# Mutational analysis of a nanobody against a DUF6894 domain-containing protein

The target was a DUF6894 domain-containing protein from Methylobacteriaceae.

Target sequence: MPRYFFNVIDGTNLHDDEGTDLPDLETARCVAIRYAGALLEESGLRLRFGDTWHLEATDEARNVLFQLDFRVRPTP

Starting nanobody, numbered sequentially along the chain: QVQLVESGGGLVQAGGSLRLSCAASGRSWFVQSLGWFRQAPGKERESVAAINRVNGETHYADSVKGRFTISRDNSKNTVYLQMNSLKPEDTAVYYCAAGLRIGLINIGRYSYWGQGTQVTVSS

A model of the two together, with the target as the first chain:
């Protein structure tokens, strides 16, 4: 079963050292979305206008498989 | 955001069994890890057992392998710790903990803690 690593990129470069075995990439994407939602909710409103927040999903070799991006953009 | 309620602690003779329960409520469906930690007087809090809520993967401390079993109820965010063949050295306050970050082993990944339940094993 493939092992996926979910790293949060918010200026601190904290990474997932343990990983999670999941059956496929589609499942990993769903897990990543739920995980990102929980982390963003827990952190409150620390993102300001213009700030970005990223979550990378990698394999064991650290190849980036997909990325989630969140940004607060002001509109004219 | 997450509330944890432990139950099942108590006094038991060496060789006996206890089953601890931990019910997670609130926004508990976002929890990635649920686990049991313990702290004996004068010692640091240590991991006992943990379960990954997403895939069911488990971790056990070496001192409890083969004697303790962590399990969960899939219909609710409840985890159990079945403690068999209890020894006096298992005497401690047992804490339920939950983490929003992925990771079973690292105590720093656990953000929510119960109040603890005393387990006392007499010789």
């Amino acid at each position: 079963m493939p092992r996926y690593f979910f790293n949060v990129i918010d200026g601190t470069n904290l990474h997932d050292d343990e990983g999670t075995d999941l059956p496929d990439l589609e499942t990993a994407r769903c897990v990543a979305i739920r995980y990102a939602g929980a982390l963003l909710e827990e952190s409150g409103l620390r993102l300001r206008f213009g700030d970005t927040w990223h979550l990378e999903a990698t394999d064991e070799a650290r190849n980036v498989l997909f990325q989630l991006d969140f940004r607060v953009r002001p509109t004219p | 955001q997450v509330q944890l309620v432990e139950s099942g602690g108590g006094l038991v003779q060496a060789g006996g069994s206890l089953r601890l329960s931990c019910a997670a409520s609130g926004r508990s469906w976002f929890v990635q890890s649920l686990g049991w930690f313990r702290q004996a007087p004068g010692k640091e809090r240590e991991s006992v057992a943990a379960i990954n809520r997403v895939n069911g993967e488990t971790h056990y401390a070496d001192s409890v392998k083969g004697r303790f079993t962590i399990s969960r109820d899939n219909s609710k965010n409840t985890v159990y710790l079945q403690m068999n063949s209890l020894k006096p050295e298992d005497t401690a306050v047992y804490y339920c903990a939950a983490g929003l970050r992925i990771g079973l082993i690292n105590i720093g990944r656990y953000s929510y803690w119960g109040q603890g339940t005393q387990v006392t094993v007499s010789s």

All structures and outcomes described here came from computational prediction rather than measurement.

## 1. Variant E57R

The predicted effect of E57R was to reduce target engagement relative to the starting design, which remained the incumbent. Binder E57, in CDR2, formed a salt bridge with target R3 while lying near the acidic target D21. Arginine might have complemented D21, but the variant could not be placed reliably on the target, plausibly because attraction to R3 had become repulsion.

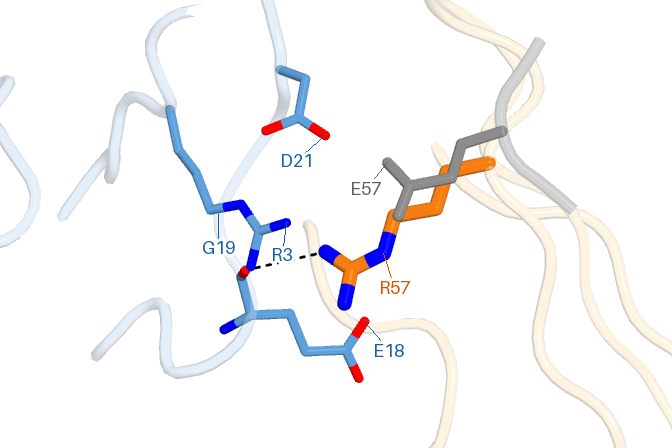
E57R beside target R3 and D21, with the old side chain in gray, the new one in orange and target residues in blue. Only one of the repeated predictions is pictured each time, with dashes for its possible hydrogen bonds; the text counts only contacts that most of the models share.

## 2. Variant L104H

Once L104H was made, the binder was predicted to grip the target more loosely than the incumbent did, and the mutation was dropped. Binder L104, in CDR3, made a backbone hydrogen bond with target E18. Histidine could in principle have kept that bond, so the known contact did not explain why the variant lacked a well-defined binding mode.

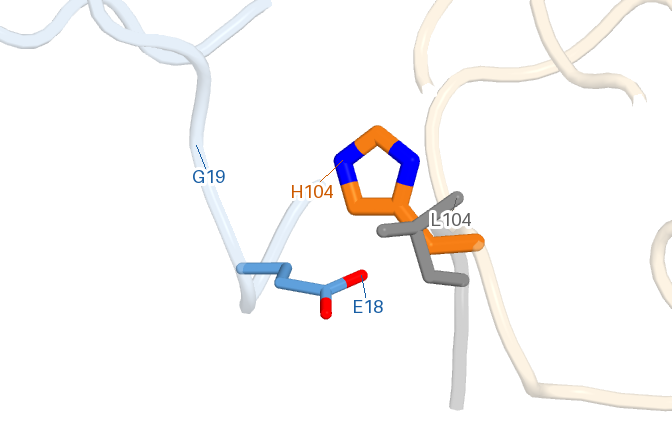
L104H near target E18 and G19.

## 3. Variant N55D/I102L

N55D/I102L likely disfavored formation of the modelled complex and was not kept. In the incumbent, CDR2 residue N55 rested against target T20 and hydrogen-bonded to the backbone of target D21. In CDR3, I102 lay against target F6 and Y35, with a backbone hydrogen bond to the latter. The variant gave no dependable arrangement. A new negative charge near D21 was a possible cause, but this comparison could not separate the mutations.

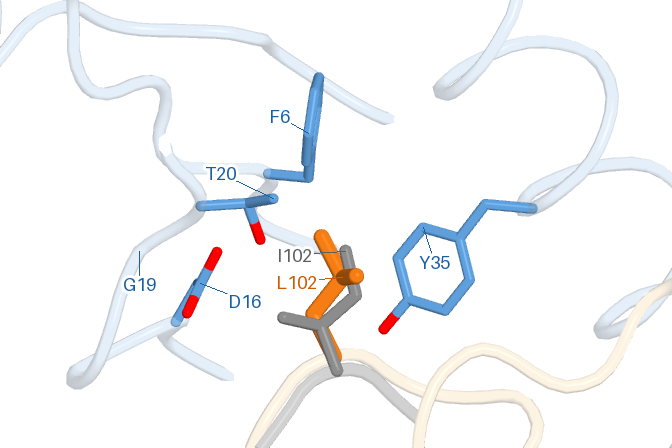
I102L among target F6, D16, T20 and Y35.

## 4. Variant Y112I

According to the model, Y112I likely had little effect on binding, and the incumbent stood. Binder Y112, in CDR3, hydrogen-bonded to E42 on the target's helix, whereas isoleucine made no persistent contact. That the bond could be lost at no evident cost suggested that it contributed little.

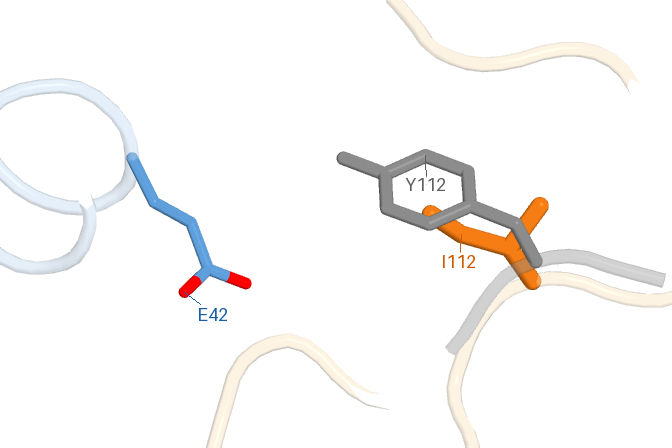
Y112I opposite target E42.

## 5. Variant N55Y/Y112K

The predicted outcome of N55Y/Y112K was a loss of binding, and both mutations were discarded. They replaced the binder asparagine that met target T20 and D21 and the tyrosine that reached target E42, leaving no trustworthy model of the complex. Since position 112 had tolerated isoleucine, the added bulk at 55 was a reasonable suspect, although the lysine could not be cleared.

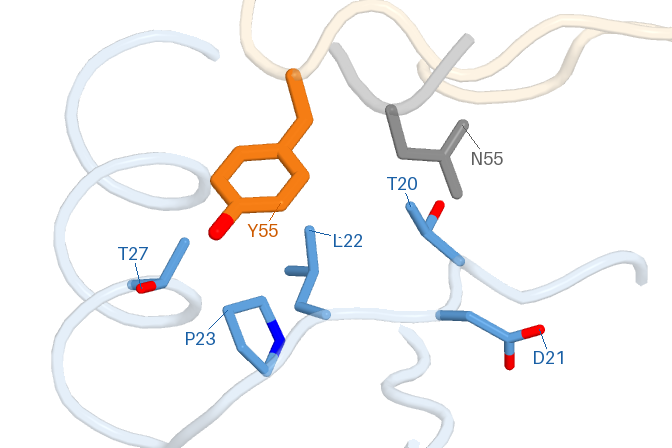
N55Y beside target T20, D21, L22, P23 and T27.

## 6. Variant G103D

G103D was computed to be unfavorable for binding, so glycine stayed. Binder G103, in CDR3, only grazed target E18, and the aspartate variant had no clear placement. A carboxylate here may have repelled E18, or the loop may have needed the backbone freedom of glycine.

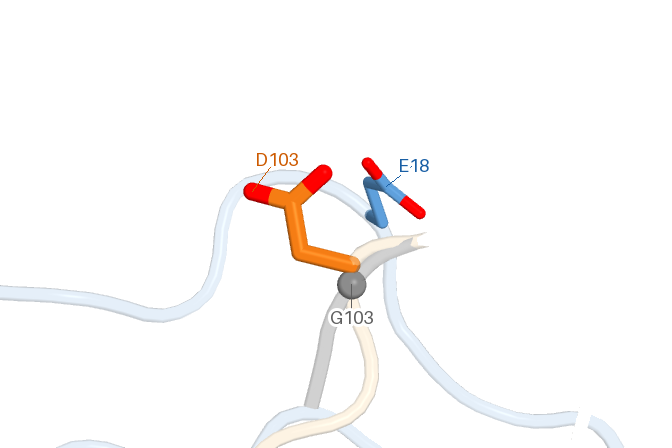
G103D near target E18, with the variant superimposed on the earlier design's pose.

## 7. Variant L100F

With L100F, predicted target engagement fell below that of the incumbent, which was retained. Binder L100, in CDR3, leaned against E42 on the target's helix. Phenylalanine yielded no reliable complex, perhaps because its larger, rigid ring could not be accommodated against the helix.

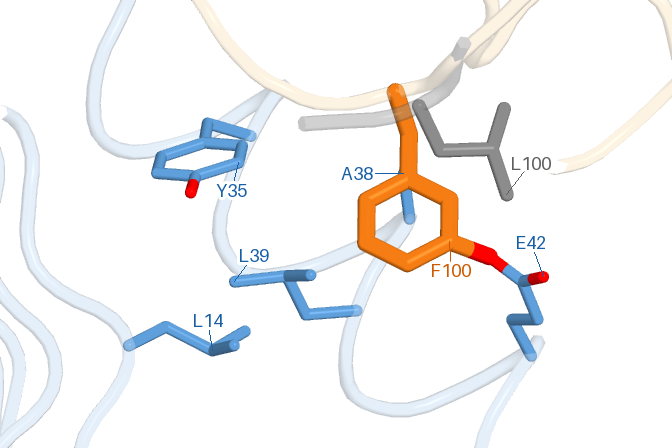
L100F among target L14, Y35, A38, L39 and E42.

## 8. Variant L104F/I105R

Once L104F/I105R was introduced, the binder was expected to hold the target more tightly, and this variant became the incumbent. Both CDR3 positions kept their backbone hydrogen bonds with target E18. Binder R105 lay along E18 as isoleucine had done and added a salt bridge to it, despite approaching the like charge of target R3. Elsewhere, binder V54 gained contact with target T20.

Arginine's long aliphatic stem and charged tip offered a plausible way to combine packing with electrostatic attraction. Neither mutation was tested alone, however, so the gain belonged to the pair.

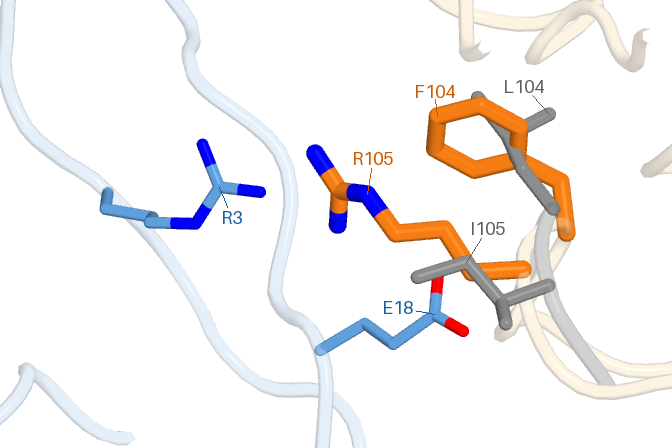
L104F/I105R with target R3 and E18.

## 9. Variant E57Q/F104I

E57Q/F104I was predicted to disfavor complex formation relative to the new incumbent and was set aside. Binder Q57 touched target D21 and hydrogen-bonded to its backbone, but the salt bridge to target R3 was gone. Binder I104 preserved the backbone bond with target E18. The new contacts may have been a poor exchange for the salt bridge, though removing the aromatic ring could also have mattered.

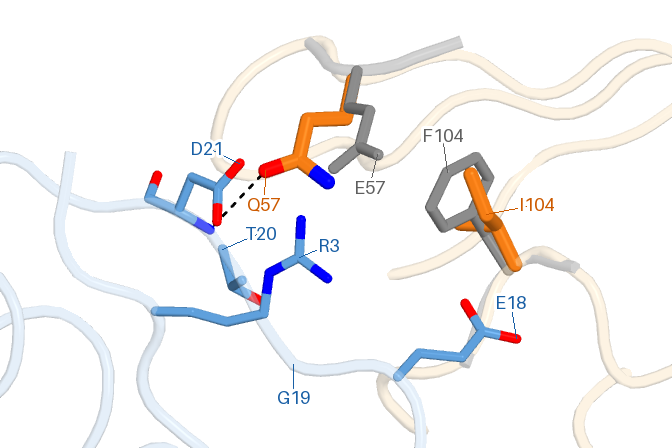
E57Q/F104I with target R3, E18 and D21.

## 10. Variant E57R

The model indicated that E57R, now on the L104F/I105R background, likely diminished binding severely, and the incumbent was unchanged. The charge reversal again removed the partner of target R3, and no convincing complex emerged. With binder R105 already near R3, another arginine may have concentrated too much positive charge there.

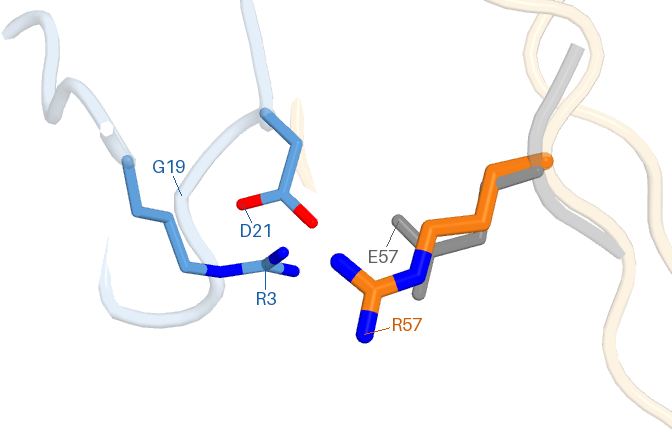
E57R near target R3, G19 and D21, with the variant overlaid on the earlier design's pose.

## 11. Variant F104K/R105K

The outcome of F104K/R105K was a large loss of predicted binding, and the pair was rejected. Binder F104 and R105 had held target E18 through backbone hydrogen bonds, packing and a salt bridge, whereas the double lysine variant could not be positioned with confidence. Positive charge alone therefore seemed insufficient. The phenyl ring, the guanidinium group or both may have been needed.

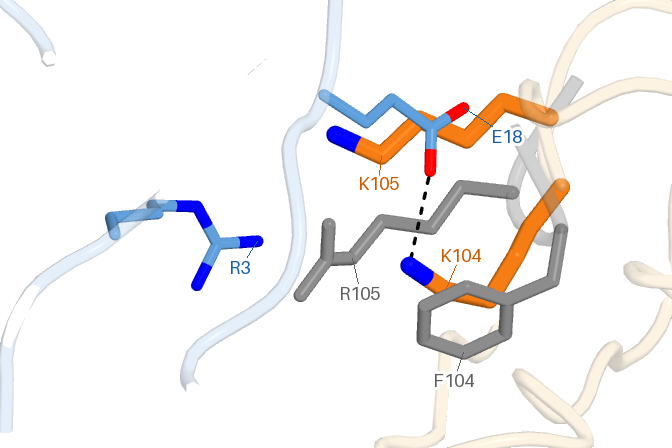
F104K/R105K with target R3 and E18.

## 12. Variant L100V

The computed effect of L100V was favorable for binding, making this variant the incumbent. Where leucine had rested on target E42, valine nestled against target A38, L39 and E42. The neighboring binder residue R101 also gained a salt bridge to E42. Together with the loss on introducing phenylalanine, this suggested that a compact side chain let CDR3 sit more snugly against the helix.

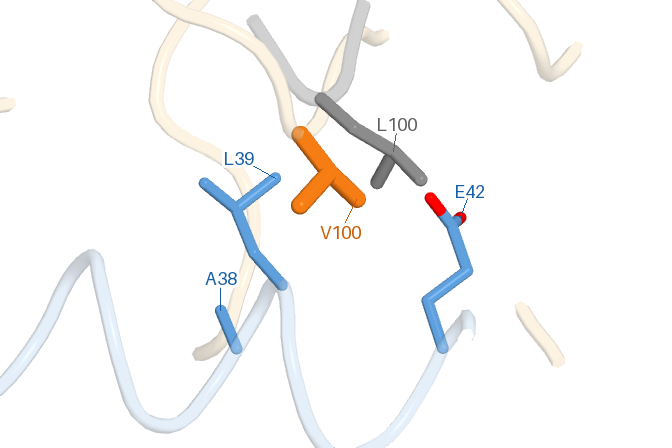
L100V against target A38, L39 and E42.

## 13. Variant E57Y/I102K

E57Y/I102K sharply reduced modelled target engagement, so the incumbent remained. Binder E57 had paired with target R3, while I102 had contacted target F6, D16 and Y35. The variant had no credible binding geometry. Either losing the salt bridge or placing a charge against the aromatic rings could have been responsible, even with the acidic D16 nearby.

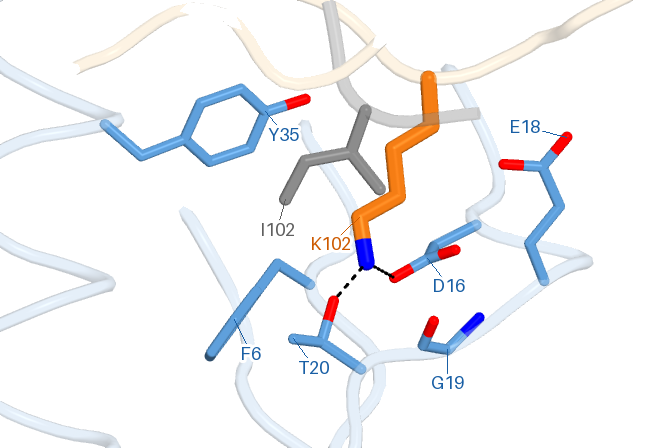
I102K among target F6, D16, E18 and Y35.

## 14. Variant I102L

With I102L alone, the binder was predicted to grip the target more tightly than the incumbent did, and the mutation was carried forward. Binder L102 retained the packing against target F6 and Y35 and the backbone hydrogen bond to Y35, but no longer pressed on target D16. Its different branching may have fitted the aromatic patch better, although no new contact accounted for the gain.

This result cast suspicion on N55D in variant 3, with the caveat that the background had since changed.

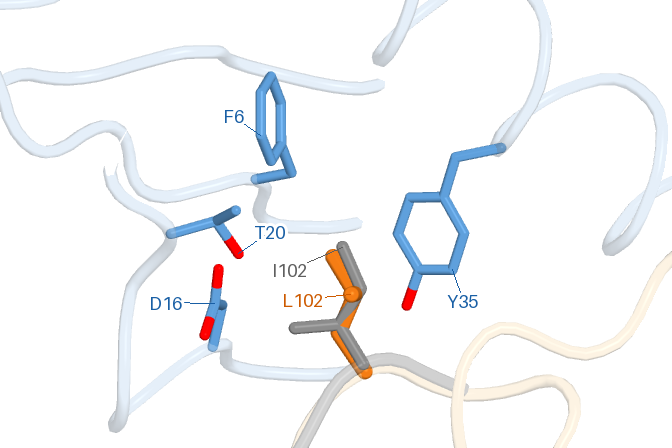
I102L beside target F6, D16, T20 and Y35.

## 15. Variant Q32M/L102W

Q32M/L102W strongly disfavored complex formation in the prediction and was not adopted. In CDR1, M32 lay against target Y35 just as glutamine had. Binder W102 spread across target F6, D16, T20, V31 and Y35 but lost the backbone hydrogen bond to Y35. The bulky indole may have displaced the loop, although a cost from methionine could not be excluded. Broader contact had not made a better design.

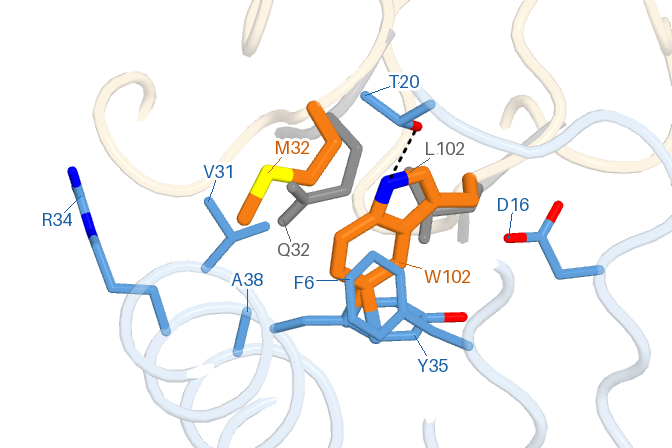
Q32M/L102W with target F6, D16, T20, V31 and Y35.

## 16. Variant R105L

Judging from the model, R105L likely weakened binding greatly, and arginine was retained. In this incumbent, binder R105 lay against target E18 and made a backbone hydrogen bond with it, though the earlier salt bridge was no longer evident. Leucine removed the like charge near target R3, yet left the binder without a reliable placement. This single substitution suggested that arginine's reach and polarity suited the acidic target loop.

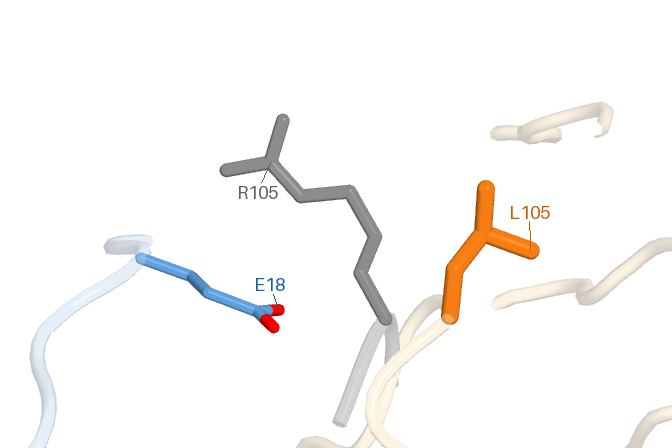
R105L near target E18, with the variant superimposed on the earlier design's pose.

## 17. Variant E57D/V100H

The predicted outcome of E57D/V100H was a large loss of binding, which left the incumbent in place. Binder D57 remained near the like charge of target D21 but no longer bridged to target R3, presumably because aspartate was too short. Binder H100 touched target E42 but lost valine's contact with target A38. Either change could have contributed.

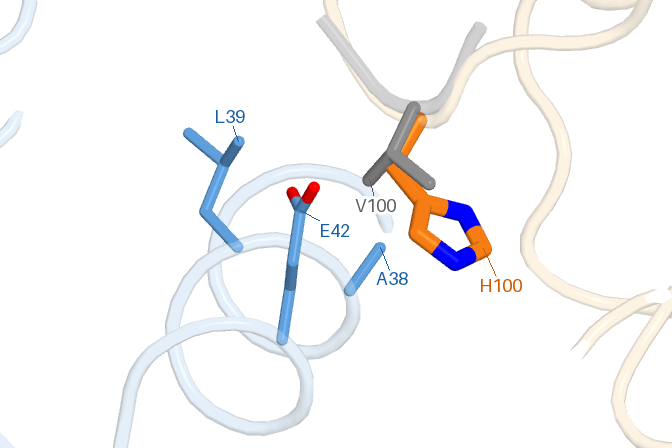
V100H against target A38, L39 and E42.

## The final design and the target's preferences

The best design was variant 14, which carried L100V/I102L/L104F/I105R. Its predicted binding was far better than that of the starting nanobody, and its interface was modelled with confidence.

Final sequence: QVQLVESGGGLVQAGGSLRLSCAASGRSWFVQSLGWFRQAPGKERESVAAINRVNGETHYADSVKGRFTISRDNSKNTVYLQMNSLKPEDTAVYYCAAGVRLGFRNIGRYSYWGQGTQVTVSS

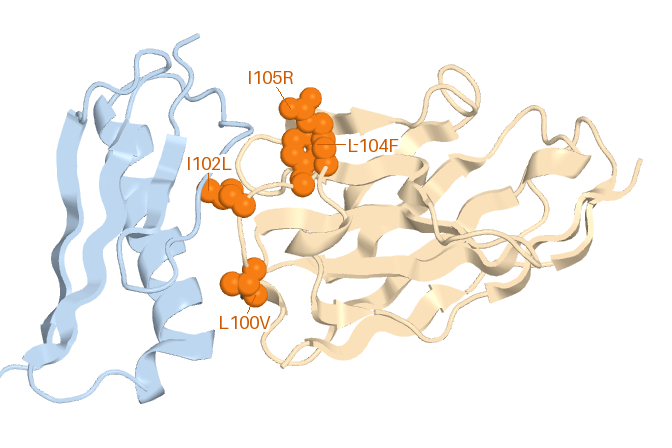
The final complex, with the target in pale blue, the binder in pale orange and the side chains that differ from the start as orange spheres.

The predictions favored a CDR3 fitted closely to the target's helix, aromatic patch and acidic loop. They preferred a small hydrophobic valine at binder position 100, against target A38 and E42, and leucine at 102, against target F6 and Y35 with its backbone hydrogen bond intact. Beside target E18, they favored glycine at 103 and phenylalanine with arginine at 104 and 105, although the separate benefit of F104 was not established.

In CDR2, the predictions favored glutamate at 57, with the charge and length to reach target R3. Asparagine at 55, beside target T20 and D21, also appeared worth keeping, though it was changed only in double mutants. In CDR1, R27, F30 and Q32 contacted the target's helix, but their individual importance was untested. The hydrogen bond from binder Y112 seemed dispensable in the starting design.

The changes to avoid, on these predictions, were a bulky ring at binder position 100, aspartate at 103, histidine at 104, leucine at 105 and charge reversal at 57. Less direct evidence from paired mutations also argued against a charged or oversized residue at 102 and against shortening or neutralizing binder E57.